# Substitutions in a nanobody against an Asp23/Gls24 family protein

The starting design is a 126-residue nanobody (VHH) that sits with its CDR2 and CDR3 loops against a largely hydrophobic helical face of its target, an Asp23/Gls24 family envelope stress response protein from the Terrabacteria group. All structures and binding outcomes here are computed predictions, not assay measurements.

Target sequence: MVIAPRVLEVITGIAAAKVDGVHSLQNKRVADSWSKTSLNKGVYLETDDEGQVTADIYVYLEYGVNVPAVSMDIQRAVKTAVYNYAEVQVAAVNIHVS

Starting nanobody: QVQLVESGGGLVQAGDSLRLSCAASGRTDDDYLMGWFRQALGKEREFVAVILWSVGLTYYTDSVKGRFTISRDNAKNTVYLQMNSLKPEDTAVYYCARQDDLPTGFFLDPDGYDYWGQGTQVTVSS

Modelled complex:
């Protein structure tokens, strides 16, 4: 199965949204002029020069949740889903909470 | 370009089951999201369920979890919504939608979807 790069972002977003305590994903605040297209994202995957994949996930959490605990749950769910569906190992998952 | 046609709506009683179908024409080779949205009279269109076509990964709004199942049939280029244990609150026009540009975070937002069907009415009486 061939997994397109943008499919990894969708897998990541769905995995994050399924975690208890996550209300929704939201766009990051961006400064560049084409940011309207990226406003529909809540997930950014980048590959460094050494081939390591890093995910940045922008989320809105439910009121009253344990933020560190939910953030760790998101990190685990994302790493697991991306590996299971795409055989890609994500080195870091950075959670950005509003 | 891409046309989506819903079917399977109707009038049913609370507790009944109903299966909606959405047949697509004009298929692309790219991956996409297929989803169901619904709009009750006087309300905004709301997300119900989505499936990522290539891998079959699904997501549901909380109010339908455990009752509704989204599925796909690759050979027929068709997505289904199996609706069990229907409640009067499920009464709405149900829309099939497709998003080819796979941005994350917008799979819940109707504004992120490129193609829409005409809608099929589901009415659940008590």
């Amino acid at each position: 199965m061939v997994i397109a790069p943008r499919v990894l972002e969708v897998i990541t977003g769905i995995a994050a949204a399924k975690v208890d305590g996550v209300h929704s994903l939201q766009n990051k605040r961006v400064a560049d002029s084409w940011s309207k297209t990226s406003l529909n994202k809540g997930v950014y995957l980048e590959t460094d020069d050494e081939g390591q994949v890093t995910a940045d996930i922008y989320v809105y959490l439910e009121y009253g949740v344990n933020v560190p605990a939910v953030s760790m749950d998101i990190q685990r769910a994302v790493k697991t889903a991306v590996y299971n569906y795409a055989e890609v190992q994500v080195a870091a998952v950075n959670i950005h909470v509003s | 370009q891409v046309q989506l046609v819903e079917s399977g709506g109707g009038l049913v009683q609370a507790g009944d089951s109903l299966r909606l179908s959405c047949a697509a024409s004009g298929r692309t080779d790219d991956d996409y999201l297929m989803g169901w949205f619904r709009q009750a009279l006087g309300k905004e269109r709301e997300f119900v369920a989505v499936i990522l076509w290539s891998v079959g990964l699904t997501y549901y709004t909380d109010s339908v979890k455990g009752r509704f199942t989204i599925s796909r049939d690759n050979a027929k280029n068709t997505v289904y919504l199996q609706m069990n244990s229907l409640k009067p609150e499920d009464t709405a026009v149900y829309y099939c939608a497709r998003q080819d540009d796979l941005p994350t975070g917008f799979f819940l937002d109707p504004d992120g979807y490129d193609y829409w069907g005409q809608g099929t009415q589901v009415t659940v009486s008590s």

Numbering is sequential along each chain and follows no antibody scheme. In CDR2, Leu52 rests on target Val10, Val55 on Tyr85, Leu57 on Ile11, Ile14 and Tyr85, and Tyr59 on Ile14, Ala17 and Lys18. The Thr58 backbone hydrogen-bonds to target Lys18. In CDR3, Leu102 and Thr104 meet target Val10, Phe107 meets Ile14, and Phe106 reaches Leu39 and Asn40. Asp31 of CDR1 lies against target Val7.

Each step makes substitutions in the template, meaning the best nanobody so far.

## 1. p.Pro103Arg + p.Gly105Pro

In CDR3, Pro103 grazes target Lys41, while Gly105 lightly touches Leu25, Asn40 and Lys41. The pair of substitutions is flagged as probably binding tighter than the starting design, and the variant becomes the template.

Pro105 now packs against target Lys41, Arg103 just brushes Leu39, and Thr104 loses its contact with Val43. Moving a proline may reshape the loop, but neither substitution can be credited alone.

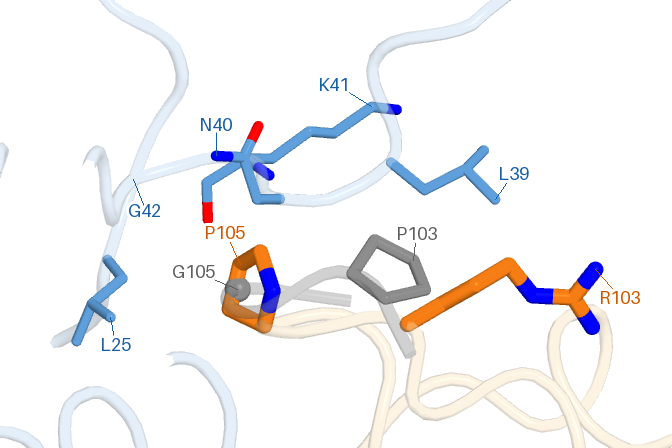
p.Pro103Arg + p.Gly105Pro near target Leu39, Asn40 and Lys41, with old side chains gray, new ones orange and target residues blue. Each close-up shows one of several predicted models, with close polar atoms joined by dashes; the description keeps to bonds found in a majority of the models.

## 2. p.Arg103Thr

Arg103 has only its faint contact with target Leu39. Threonine, placed here, yields a binder predicted to be equivalent to the template, which stays.

Thr103 makes no lasting contact, suggesting that arginine's length and charge contribute little.

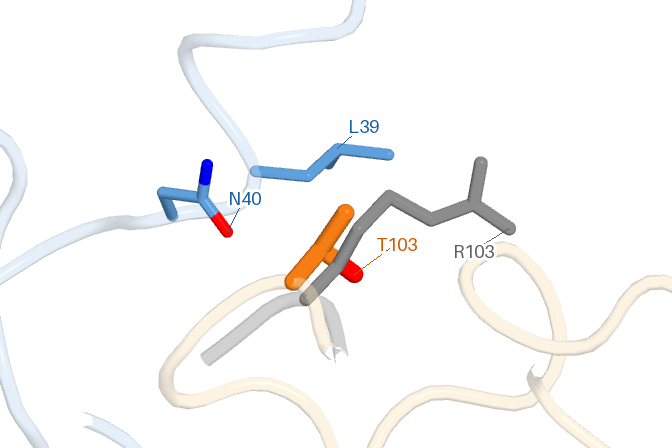
p.Arg103Thr beside target Leu39 and Asn40.

## 3. p.Leu52Asp

Leu52 of CDR2 packs against Val10 on the target helix. In the aspartate variant, predicted recognition is far poorer than in the template, and leucine stays.

The variant cannot be placed reliably on the target. A likely reason is that a carboxylate must shed water to sit among hydrophobic side chains, which offer no hydrogen bonds in return.

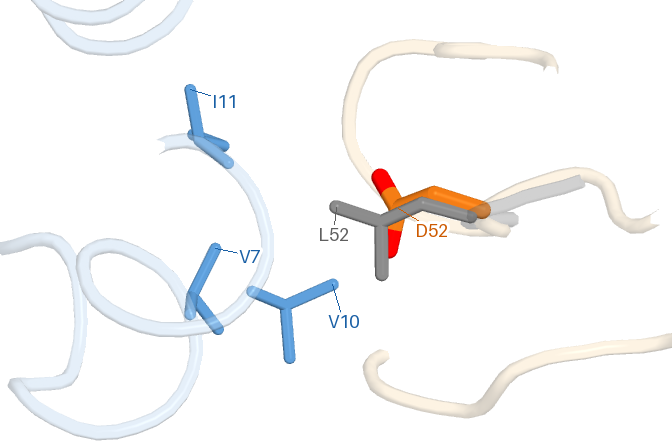
p.Leu52Asp laid onto the template's pose, with target Val7, Val10 and Ile11.

## 4. p.Leu57Met

Leu57 of CDR2 lies against target Ile11, Ile14 and Tyr85. Methionine is flagged as probably binding tighter and is carried forward.

Met57 keeps those partners and also reaches target Ala15. Its unbranched, flexible side chain seems to extend farther into this hydrophobic recess without needing extra width.

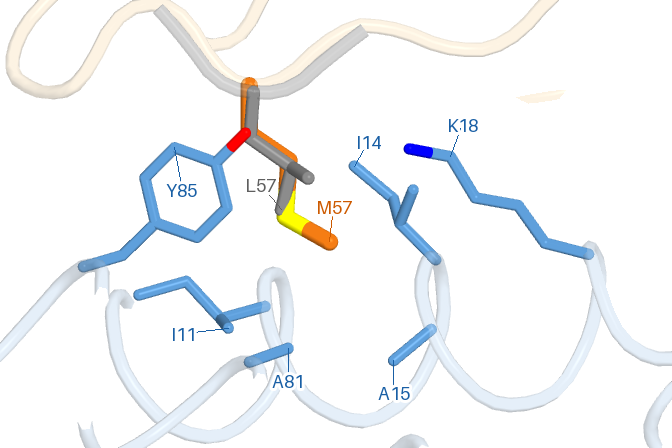
p.Leu57Met among target Ile11, Ile14, Ala15 and Tyr85.

## 5. p.Tyr59Arg

Tyr59 of CDR2 covers target Ala17 and Lys18. Arginine at this position yields a binder expected to be much looser, so the template is retained.

No dependable binding arrangement emerges. The substitution removes an aromatic ring and puts a positive charge near target Lys18, so lost packing and repulsion could both contribute.

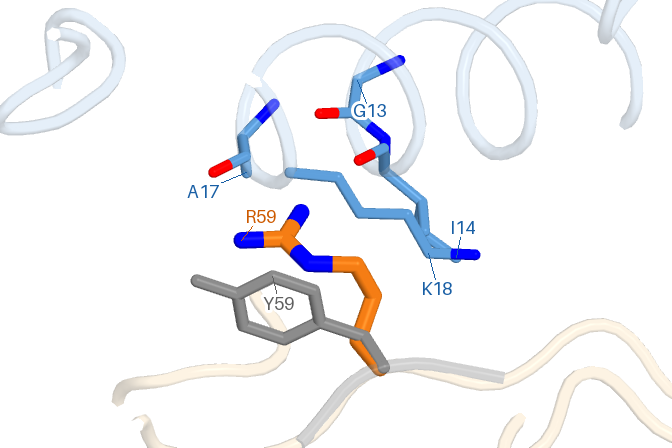
p.Tyr59Arg overlaid on the template's pose, with target Ile14, Ala17 and Lys18.

## 6. p.Met57Phe

Met57 occupies the recess lined by target Ile11, Ile14, Ala15 and Tyr85. With phenylalanine, modelled recognition falls far below the template's, and methionine remains.

The position of this variant on the target is uncertain. Leucine, methionine and phenylalanine are all hydrophobic, so shape is the likely difference: a broad, rigid ring may not fit where an aliphatic chain does.

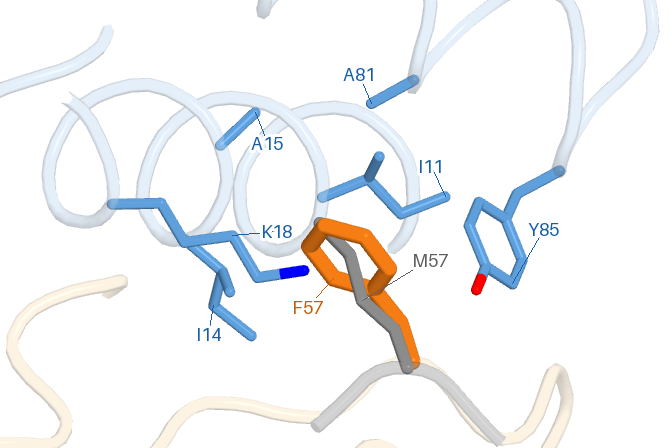
p.Met57Phe with target Ile11, Ile14, Ala15 and Tyr85.

## 7. p.Asp111Arg

Asp111 of CDR3 hydrogen-bonds through its backbone to target Lys36. The charge reversal is flagged as probably indistinguishable from the template and is not adopted.

Arg111 lacks that bond and only skims target Trp34. Neither the bond nor the sign of the charge appears to matter much here.

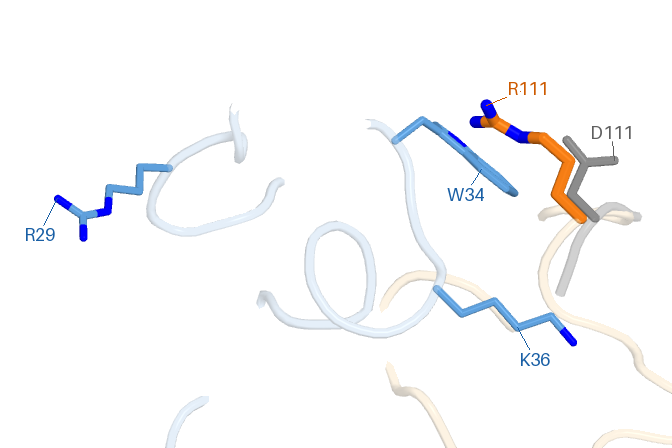
p.Asp111Arg near target Arg29, Trp34 and Lys36.

## 8. p.Asp109Glu

Asp109 of CDR3 makes glancing contact with target Asn27 and Arg29. Lengthening it to glutamate yields a binder of similar computed affinity, leaving the template unchanged.

Glu109 has no persistent partner. An acid near an arginine can suggest a salt bridge, but the extra reach produces no stable one.

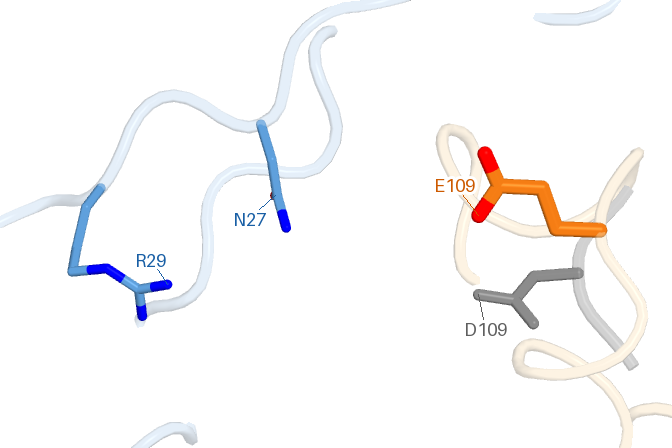
p.Asp109Glu near target Asn27 and Arg29.

## 9. p.Phe107Trp

Phe107 of CDR3 rests on Gly13 and Ile14 of the target helix. In the tryptophan variant, predicted recognition roughly equals the template's, and phenylalanine is kept.

Trp107 covers the same residues. Glycine's lack of a side chain may leave room for the larger ring, which nevertheless finds no new partner.

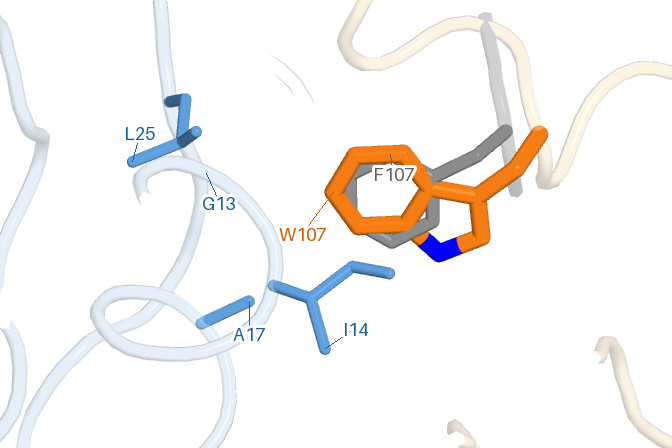
p.Phe107Trp over target Gly13 and Ile14.

## 10. p.Tyr59Phe

This substitution removes the hydroxyl from Tyr59, whose side chain lies on target Ala17 and Lys18. Its binding is flagged as probably no different, so tyrosine stays.

Phe59 keeps those contacts and also meets target Ile14. Taken with step 5, this suggests that the ring is useful and the hydroxyl dispensable.

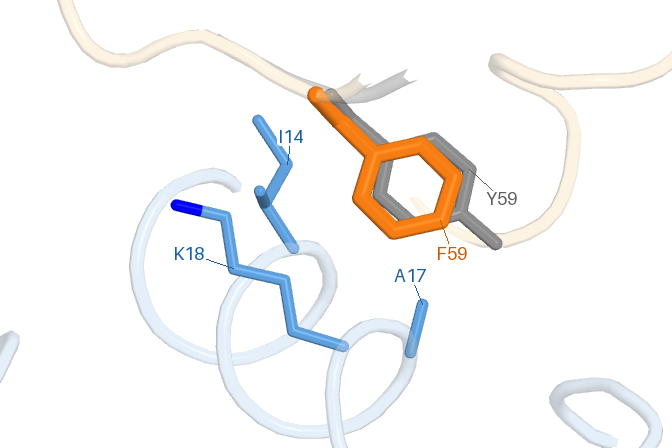
p.Tyr59Phe against target Ile14, Ala17 and Lys18.

## 11. p.Arg103Lys

In the current template, Arg103 leans against target Lys36. Exchanging it for lysine yields a binder expected to be about as tight, and the template stands.

Lys103 has no regular contact, although the backbone of neighboring Leu102 gains a hydrogen bond to target Arg6. With arginine, threonine and lysine faring alike, position 103 looks permissive.

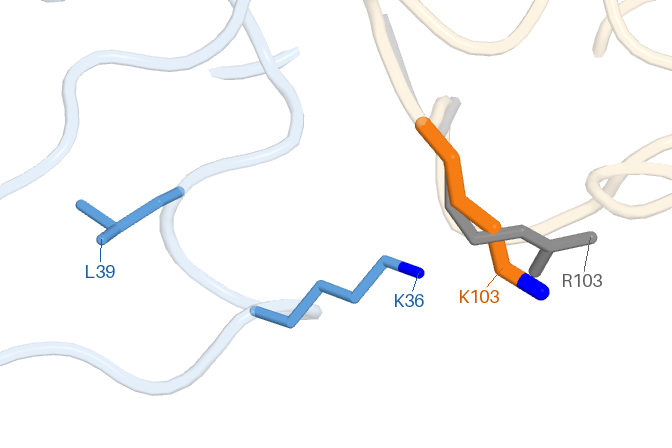
p.Arg103Lys near target Lys36 and Leu39.

## 12. p.Leu52Phe + p.Thr58Glu

In CDR2, Leu52 contacts target Val10 and the Thr58 backbone bonds to Lys18. In the double variant, modelled recognition is poorer than in the template, and both substitutions are dropped.

Phe52 spreads across target Val7, Val10 and Ile11, and Glu58 preserves the backbone bond, but nanobody Asp31 loses contact with Val7. The ring may crowd its neighbors, though the glutamate could equally be responsible. Broader contact does not guarantee a better prediction.

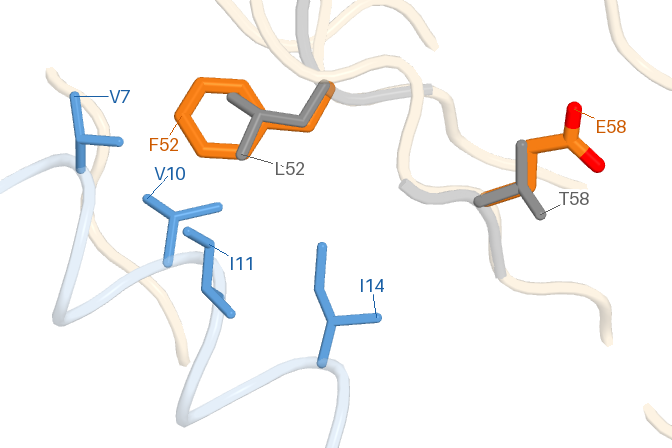
p.Leu52Phe + p.Thr58Glu with target Val7, Val10, Ile11 and Ile14.

## 13. p.Phe106Met

Phe106 of CDR3 now sits against target Arg29 and Leu39. Methionine is flagged as probably matching the template in affinity and is not carried forward.

Met106 settles on no target residue, while Pro105 picks up target Leu25. Either that contact compensates or the ring contributes little.

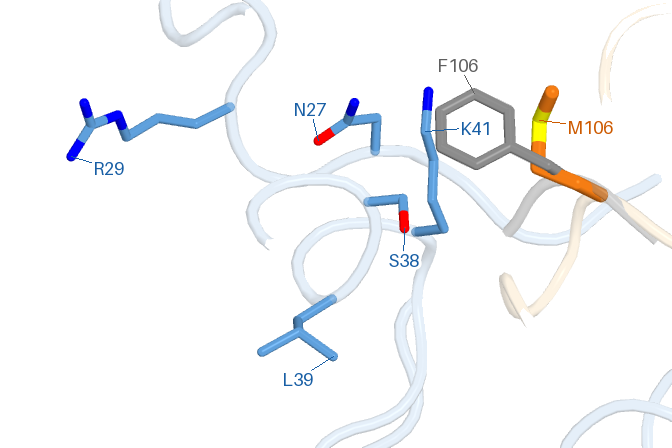
p.Phe106Met near target Asn27, Arg29 and Leu39.

## 14. p.Pro105Ala

Pro105 packs against Lys41 in a target loop. Alanine yields a binder of comparable predicted strength, so proline stays.

Ala105 instead forms a backbone hydrogen bond to target Asn40. Alanine has the amide hydrogen that proline lacks, and the new bond may offset the lost packing. The proline ring itself appears unnecessary for retaining the gain from step 1.

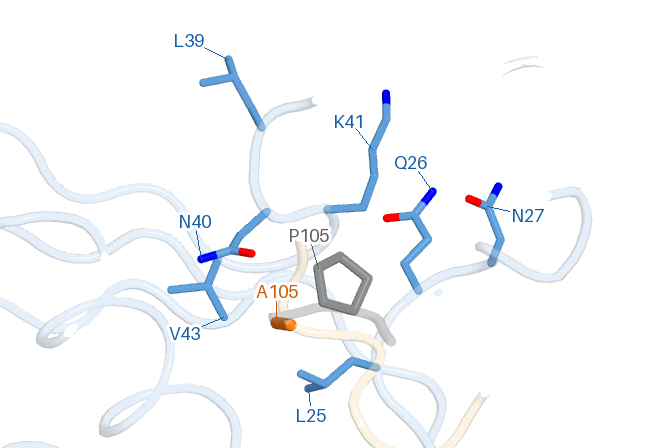
p.Pro105Ala beside target Asn40 and Lys41.

## 15. p.Leu108Arg

Leu108 of CDR3 has no sustained contact with the target. In the arginine variant, predicted recognition improves, and it becomes the template.

Arg108 hydrogen-bonds to the backbone of His23 in a target strand, while Phe107 trades target Gly13 for Ala17. Arginine's long side chain, tipped with hydrogen-bond donors, plausibly makes use of a polar site that leucine cannot engage.

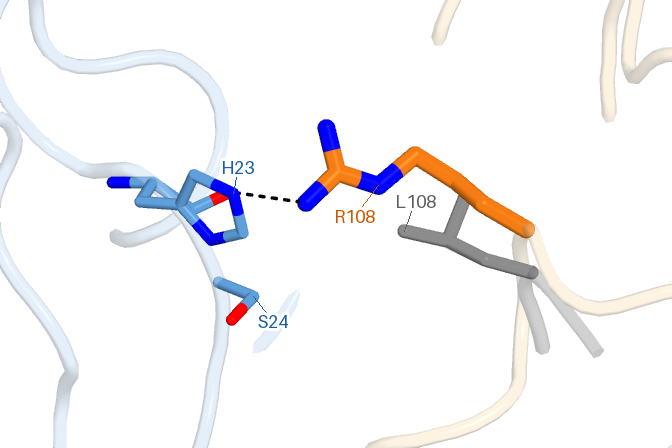
p.Leu108Arg near target His23 and Ser24.

## 16. p.Ser54Ala

Ser54 of CDR2 only brushes target Val7. Alanine is flagged as probably binding tighter than the template and is kept.

Ala54 packs against Val7, and Leu52 now reaches that residue too. Removing a hydroxyl beside a nonpolar surface likely lowers the cost of excluding water and lets the loop settle closer.

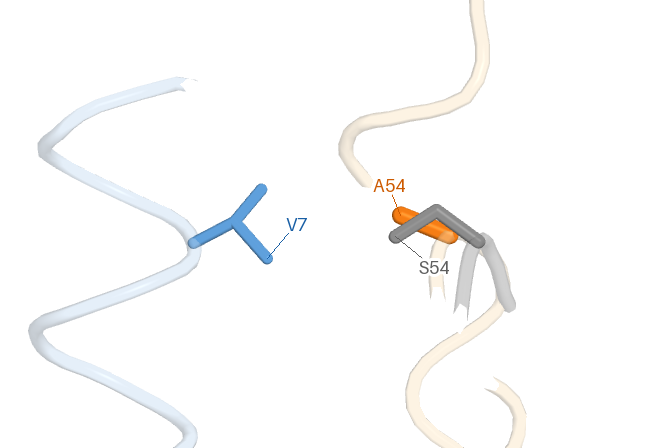
p.Ser54Ala beside target Val7.

## The resulting design

The best design carries p.Ser54Ala + p.Leu57Met + p.Pro103Arg + p.Gly105Pro + p.Leu108Arg. It is predicted to bind far better than the starting nanobody, and its interface is modelled with confidence.

Final nanobody: QVQLVESGGGLVQAGDSLRLSCAASGRTDDDYLMGWFRQALGKEREFVAVILWAVGMTYYTDSVKGRFTISRDNAKNTVYLQMNSLKPEDTAVYYCARQDDLRTPFFRDPDGYDYWGQGTQVTVSS

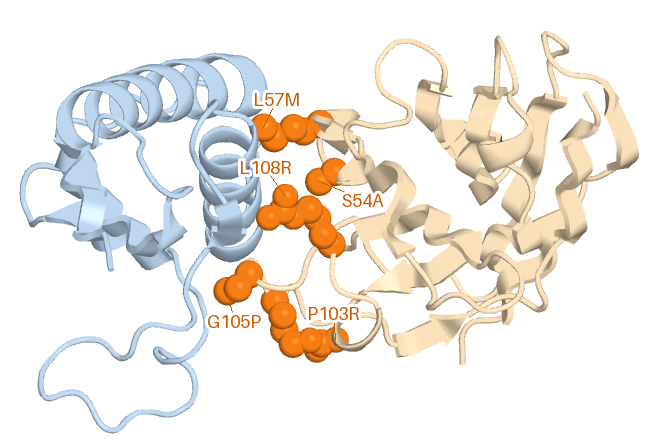
The final complex, with the target pale blue, the nanobody pale orange and side chains that differ from the start as orange spheres.

## What this target wants from a binder

The predictions favor close, nonpolar coverage of target Val7, Val10, Ile11, Ile14, Ala15, Ala17 and Tyr85, much of it supplied by CDR2. On the nanobody, that means leucine at 52, a small alanine at 54, a slender methionine at 57, and aromatic rings at 59 (tyrosine or phenylalanine) and 107 (phenylalanine or tryptophan). Val55, Leu102 and Thr104 also pack on this face, although no step varies them.

Around that patch, the modelled hydrogen bonds involve a backbone on one side: Thr58 to target Lys18, Leu102 to target Arg6, and the favored Arg108 to target His23. Nanobody positions 103, 105, 106, 109 and 111 tolerate the alternatives tried singly, with no clear gain.

The predictions weigh most heavily against aspartate at 52, phenylalanine at 57 and arginine at 59, and also disfavor phenylalanine at 52 combined with glutamate at 58. Overall, they favor keeping charge out of the hydrophobic contact and matching each side chain to the space available.